Q: The target is the bacterial transcription antitermination protein NusB: MNSAAKSGGTNKAGGKKPGAGSRSLSREFALRALYAQQLSAQDEVEVAAHVREDADFAKANMAYFEALFHGVLTEIADLELKLAPHLDRPVGELSPIERGILLIGAHELANCPDVPYRVAINEAVELAKKYGGTDGHKYVNGVLDKLARLMRPDEFQRKA

The starting minibinder is: QEELREEFRERIREIFERYWRRFEEGDREERLEIFDEFFDNYLAFQEYLEDNEDEFSGEDAEEYKEMYRDYIEEFYEHIYELEQ

Computed backbone of the complex, before any changes:
């Protein structure tokens, strides 16, 4: 047995991101907040306060959650205009979960250039698998892929 | 069972570390390419989990995907932070 392989094992860089909290979880909380806002007509401040009461929110990136939730609500008309050409139905006929996921994805593609388009799409697909109906993730993927071709042309052509 | 789980965790960690060593030495364009290669590896791993779903609990599969997604975030945050 080779014991030399056991030296120097300090508990650093365990793959966890220090300090800022999970962006994936922030997206999940943003979806829940958008869902609540769509169905209850509660204002943005009240919905955000309720979401932050969740015990798991401490693991999320608070700043990123707030930027997503506020950014989507502020830009909702522009984001819906960007999405509309790629939908198979009017935006008002989307389920609340589909609409929320697509709005978050569109926001990231349009306004978060440091988030790669493949990441924005993958995170939306994972939310659709978790919260959406059967095959909803395929629809989300198709819509956001089309949008990404327009919003991120240089990045899209680099992968191609 | 737990020994097999730890083997999967270690293999994912080793894959990340191999890509990370190349990433750290690359310029911005090289880092973007390595990020895309790692992302392709993640997509292949997702397909592997789906093709072998009888061999993994749903909870384990989600844990392994989460490890990959955490590493993906590690890559793309360092592409832009190191620019300045």
């Amino acid at each position: 047995m080779n014991s030399a392989a056991k030296s120097g094992g300090t508990n650093k860089a365990g793959g966890k991101k220090p300090g800022a909290g999970s962006r994936s979880l922030s997206r999940e909380f943003a979806l829940r907040a958008l869902y609540a806002q769509q169905l209850s007509a509660q204002d943005e401040v009240e919905v955000a306060a309720h979401v932050r009461e969740d015990a798991d929110f401490a693991k999320a990136n608070m700043a990123y959650f707030e930027a997503l939730f506020h950014g989507v609500l502020t830009e909702i008309a522009d984001l819906e205009l960007k999405l509309a050409p790629h939908l198979d139905r009017p935006v008002g006929e989307l389920s609340p979960i589909e609409r929320g996921i697509l709005l978050i994805g569109a926001h990231e593609l349009a306004n978060c250039p440091d988030v790669p388009y493949r990441v924005a799409i993958n995170e939306a697909v994972e939310l659709a698998k978790k919260y959406g109906g059967t095959d909803g993730h395929k629809y989300v993927n198709g819509v956001l892929d089309k949008l990404a071709r327009l919003m991120r042309p240089d990045e899209f052509q680099r992968k191609a | 069972q737990e020994e097999l789980r730890e083997e999967f965790r270690e293999r994912i960690r080793e894959i990340f570390e191999r890509y990370w060593r190349r990433f750290e030495e690359g310029d911005r364009e090289e880092r973007l390419e390595i990020f895309d290669e790692f992302f392709d590896n993640y997509l292949a791993f997702q397909e592997y989990l789906e093709d072998n779903e009888d061999e993994f609990s749903g909870e384990d599969a989600e844990e392994y995907k989460e490890m990959y997604r955490d590493y993906i975030e590690e890559f793309y945050e360092h592409i832009y932070e190191l620019e300045q």

How does it sit?

A: Its second and third helices face the target. Binder Phe35, Phe39 and Tyr76 cover a patch around target Pro116 and Val119. Nearby, binder Asp36 and Asp40 pair with target Arg118, and binder Lys65, Arg69 and Glu73 with target Glu126, Glu123 and Arg23, respectively. These structures and all the outcomes, however plausible, are computed rather than measured.

Q: Were the binder to carry L32W/D36N, how would it fare?

A: Likely better, so this mutant becomes the baseline. On the second helix, Trp32 keeps leucine's contact with target Arg158 and also reaches Pro116. Asn36 gives up salt bridges to target Arg118 and Arg158 but hydrogen-bonds to Arg118. The broad ring may add useful packing, though either mutation could be responsible.

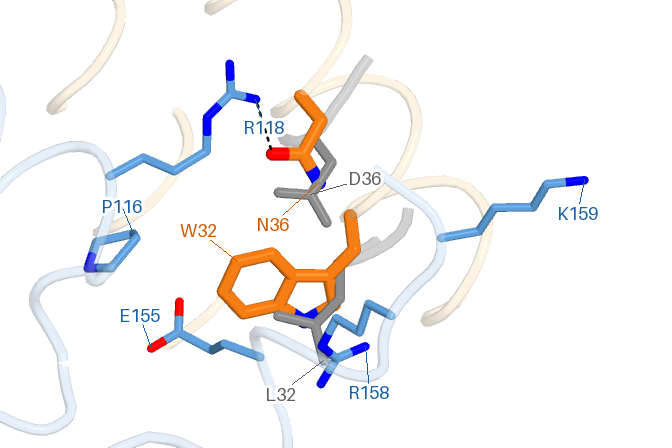
L32W/D36N near target Pro116, Arg118 and Arg158, with old side chains gray, new ones orange and target residues blue. Throughout, dashed lines are the polar contacts of just the one model drawn; some don't hold up in repeat predictions, and the text doesn't count them.

Q: Does I34L/E73Y/Y76H strengthen binding?

A: No, predicted binding stays about the same. On the third helix, Tyr73 trades salt bridges for packing against target Arg23, Val115 and Pro116, plus a hydrogen bond to Arg27. The smaller His76 loses target Val115 and Val119, so gains and losses may cancel. Binder position 34 makes no lasting contact either way.

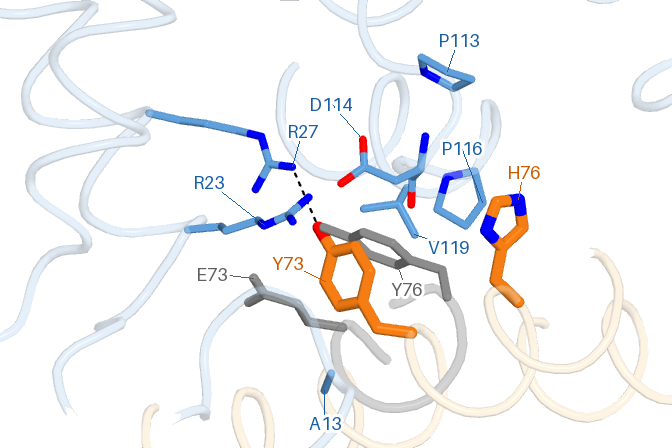
E73Y/Y76H beside target Arg23, Arg27 and Pro116.

Q: Would L4E/Y76H make the binder worse or better?

A: Much worse, by prediction. His76 again loses the target valines, now without Tyr73 to compensate. Glu4 sits away from the target on the first helix, but replacing leucine with a charge could disturb the fold.

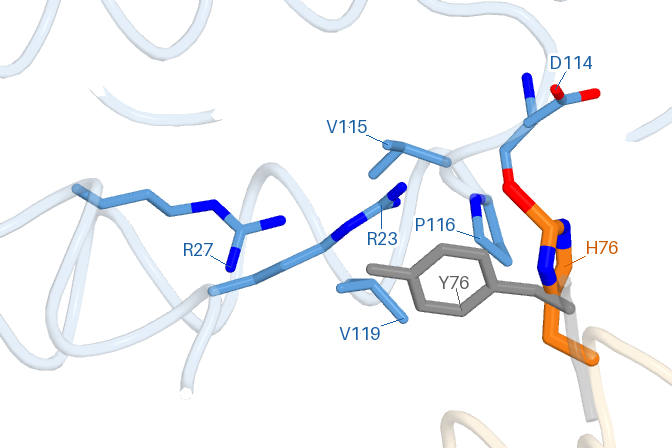
Y76H beside target Val115, Pro116 and Val119.

Q: Is E73Y/Y76H a weaker binder than the baseline?

A: Not weaker, just about equivalent in the predictions, so I34L apparently mattered little. Tyr73 again meets target Arg23, Arg27 and Pro116, plausibly offsetting the packing that His76 loses.

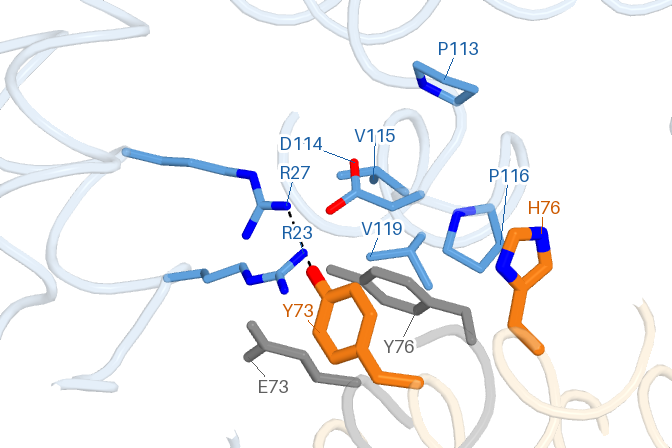
E73Y/Y76H with target Arg23, Arg27, Pro116 and Val119.

Q: How would F39Y/E77Y fare?

A: Likely far worse. Tyr39 hydrogen-bonds to the backbone of target Arg118 but no longer packs against Asn122, while Tyr77 forfeits glutamate's salt bridge to target Arg23. The extra hydroxyl may fit poorly at the center of the interface, or the lost charge may be to blame.

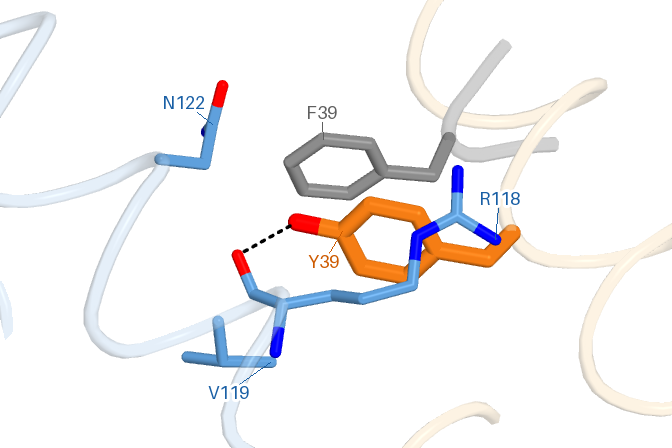
F39Y against target Arg118, Val119 and Asn122.

Q: Does Y71R/E73K strengthen binding?

A: No, predicted binding gets much weaker, and the binder sits differently. Arg71 loses tyrosine's contact with target Gly14. Lys73 leaves target Lys16 and Arg23 for Ser24 and Glu123, perhaps repelled by its former partners.

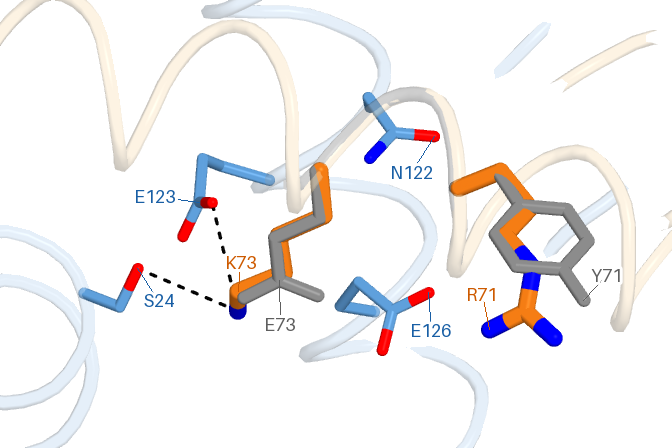
Y71R/E73K near target Ser24 and Glu123, with the old binder laid onto the new pose.

Q: Would K65E/L82E make it worse or better?

A: Worse, the predictions say. Binder Lys65 formed a salt bridge with target Glu126, and glutamate puts like charges together there, a plausible cost. Position 82, in the binder's tail, has no stable contact before or after.

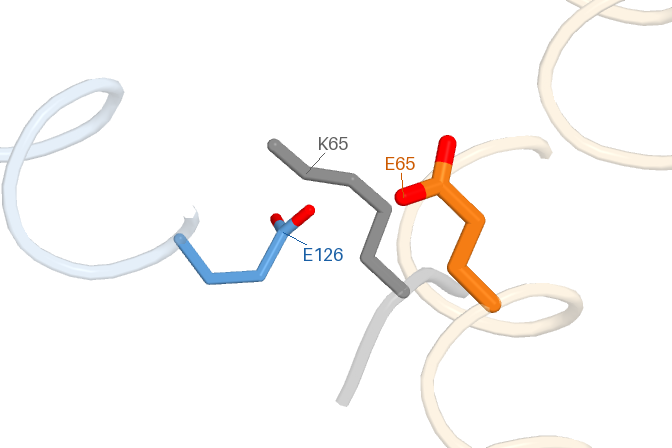
K65E beside target Glu126.

Q: Does F35M/N36D/E66I make it a weaker binder?

A: Yes, it is modelled as weaker. Met35 loses the ring's packing on target Pro116 and Val119. Asp36 forms salt bridges with target Arg118 and Lys159, and Ile66 settles against target Ser24 and Leu25, but these gains seem not to make up for it.

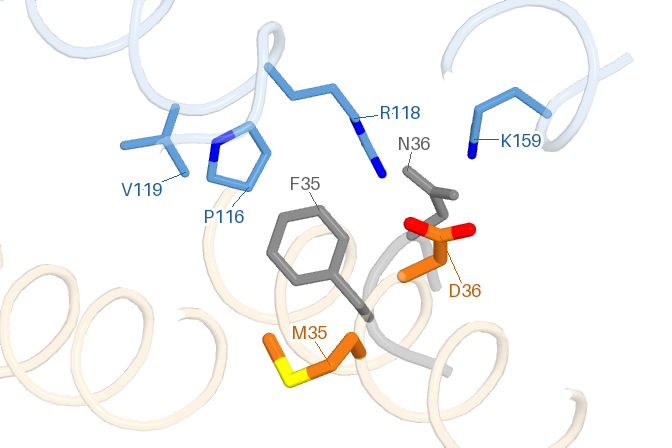
F35M/N36D near target Pro116, Arg118, Val119 and Lys159.

Q: How would the binder fare with K65A/R69Q?

A: Likely far worse. Ala65 cannot reach target Glu126, and Gln69 loses the salt bridge to target Glu123, only grazing Asn122 and Glu126. The acidic patch loses its partners with little in exchange, which may explain the drop.

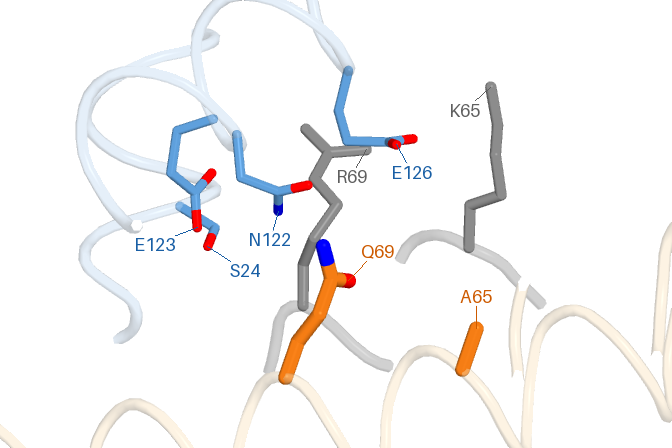
K65A/R69Q facing target Glu123 and Glu126.

Q: Does L43R/E77S strengthen binding?

A: No, computed binding is much weaker. Leu43 only brushed target Arg118 and Asn122, and arginine finds no partner there, possibly repelled by Arg118. Ser77 also drops the salt bridge to target Arg23.

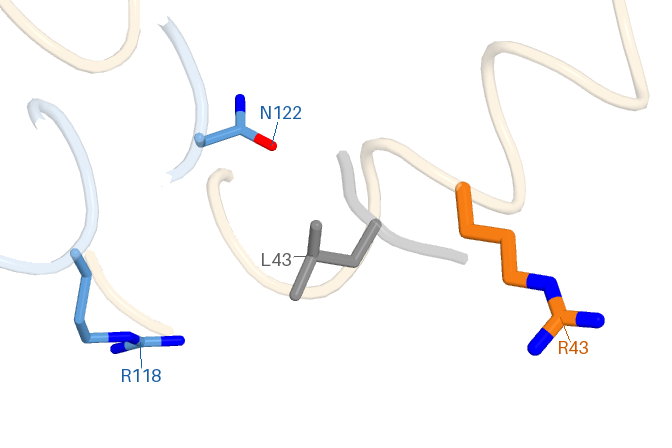
L43R near target Arg118 and Asn122.

Q: Would L43Y/E74D/E77R be worse or better?

A: Much worse, as modelled. Tyr43 hardly reaches target Arg118, and the shorter Asp74 loses a hydrogen bond to the backbone of target Lys16. Arg77 pairs with target Asp114 but brings positive charge up against Arg23, which is probably unfavorable.

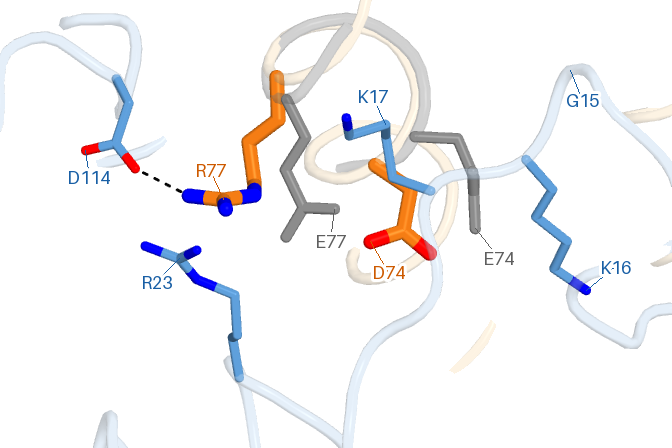
E74D/E77R among target Lys16, Arg23 and Asp114.

Q: Is F39Y/Y42W/R69H a weaker binder?

A: Yes, far weaker in the predictions, with no reliable placement from which to read contacts. In the baseline, binder Phe39 and Tyr42 meet target Asn122, and binder Arg69 pairs with Glu123. Larger rings might crowd the site, but that is a guess.

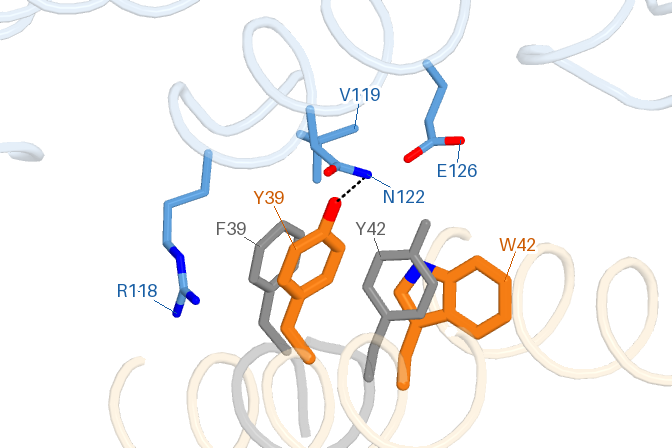
F39Y/Y42W near target Arg118, Val119 and Asn122.

Q: How would W32F/F39L/Y80K fare?

A: Likely far worse, again with an uncertain position on the target. The mutations shrink or remove rings that rested on target Pro116 and Arg158, on Val119, and on Pro113 and Asp114, respectively. Lost packing is a reasonable suspect.

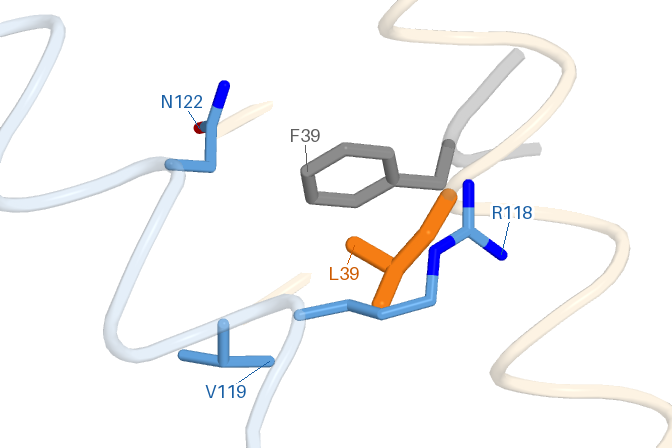
F39L beside target Arg118, Val119 and Asn122.

Q: Does R69L/F75L strengthen binding?

A: Yes, it strengthens predicted binding, and becomes the baseline. Leu69 exchanges the salt bridge with target Glu123 for packing on Val119, which binder Phe35 leaves as the pose shifts. A nonpolar side chain may suit that valine better than the glutamine or histidine seen earlier. Leu75 has no lasting target contact, though it could act through the fold.

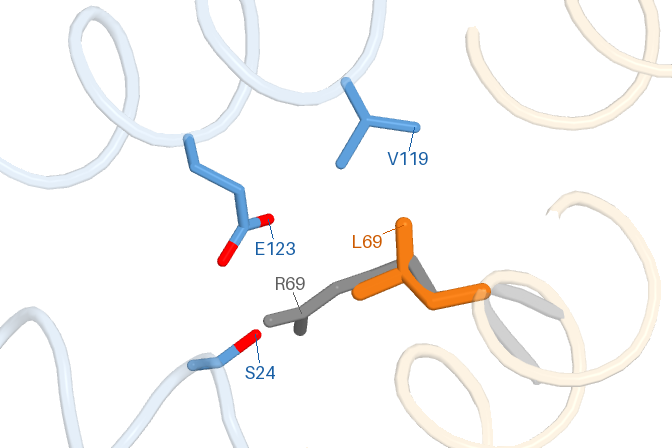
R69L near target Val119 and Glu123, with the old binder laid onto the new pose.

Q: Would F35L/E73D make this baseline worse or better?

A: The prediction is worse. Asp73 keeps the salt bridge to target Arg23, whereas Leu35 loses contact with target Pro116. As with methionine, that suggests position 35 needs its ring.

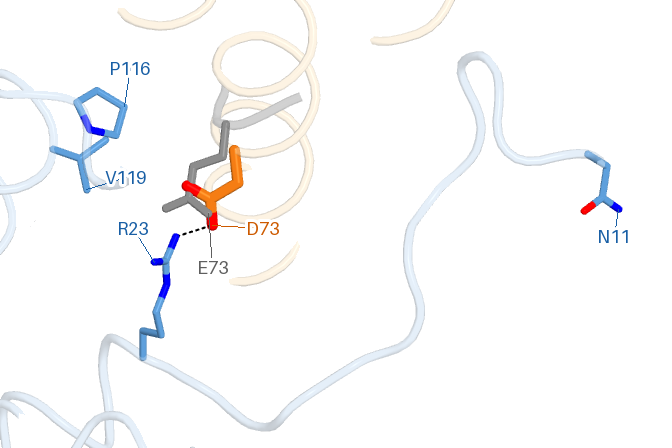
F35L/E73D, shown at binder position 73 beside target Arg23 and Pro116.

Q: Does E50P/E59R/E66K make it a weaker binder?

A: Yes, it is expected to be weaker. Pro50 removes a salt bridge to target Lys129 and may distort the second helix. Arg59 loses a faint contact with target Lys59, and Lys66 swaps a hydrogen bond to target Ser22 for one to the Ala20 backbone. Binder Lys65 also parts from target Glu126.

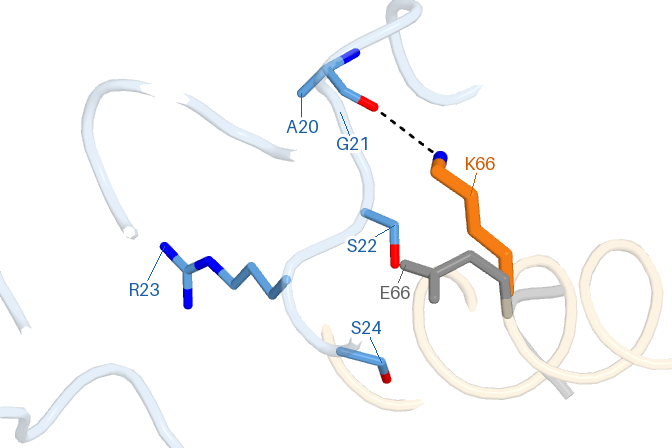
E66K beside target Ala20 and Ser22.

Q: How would R28L/E73Y/E77D fare?

A: Likely better, and it is carried forward. Leu28 packs against target Arg158, where arginine offered a like charge and little contact. Tyr73 replaces a salt bridge with packing on target Arg23 and Pro116 and a hydrogen bond to Arg27, this time with binder Tyr76 intact. Asp77 pairs with target Lys17, whereas Glu77 had no steady partner in this baseline. All three could contribute.

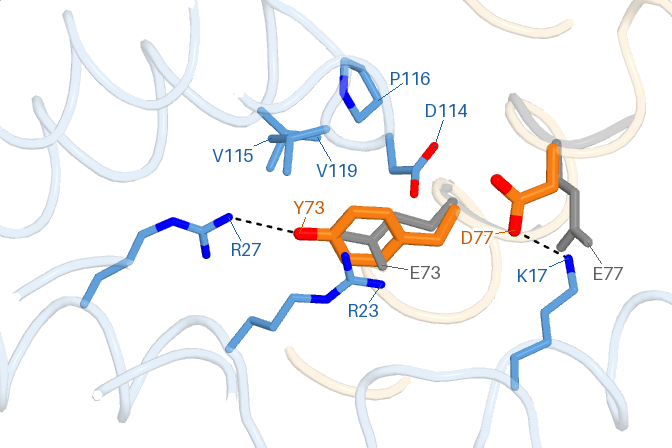
E73Y/E77D among target Lys17, Arg23, Arg27 and Pro116.

Q: Which design is best overall?

A: That last mutant, which carries R28L/L32W/D36N/R69L/E73Y/F75L/E77D. It has a confidently modelled interface and is predicted to bind far better than the start.

Its sequence is: QEELREEFRERIREIFERYWRRFEEGDLEERWEIFNEFFDNYLAFQEYLEDNEDEFSGEDAEEYKEMYLDYIYELYDHIYELEQ

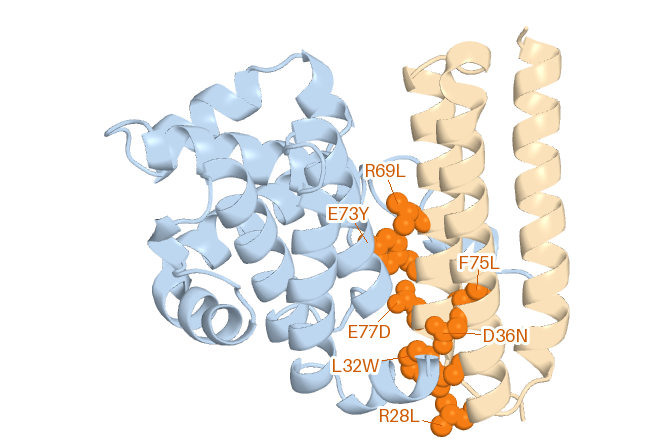
The final complex, with the target pale blue, the binder pale orange and side chains that differ from the start as orange spheres.

Q: What does this target want from a binder?

A: The predictions favor aromatic and nonpolar cover for target Pro116 and Val119, supplied by binder Phe35, Phe39, Leu69, Tyr73 and Tyr76. They also favor packing against target arginines, with binder Leu28 and Trp32 on Arg158 and Tyr73 on Arg23. Around that core, binder Asn36 and Asp40 hold target Arg118, and acids at binder positions 50 and 77 meet target Lys129 and Lys17.

They disfavor losing the ring at binder position 35, replacing Phe39, putting an acid at 65, or placing positive charge at 43, 73 or 77, near target arginines. Since mutations always came in groups, these preferences are inferences.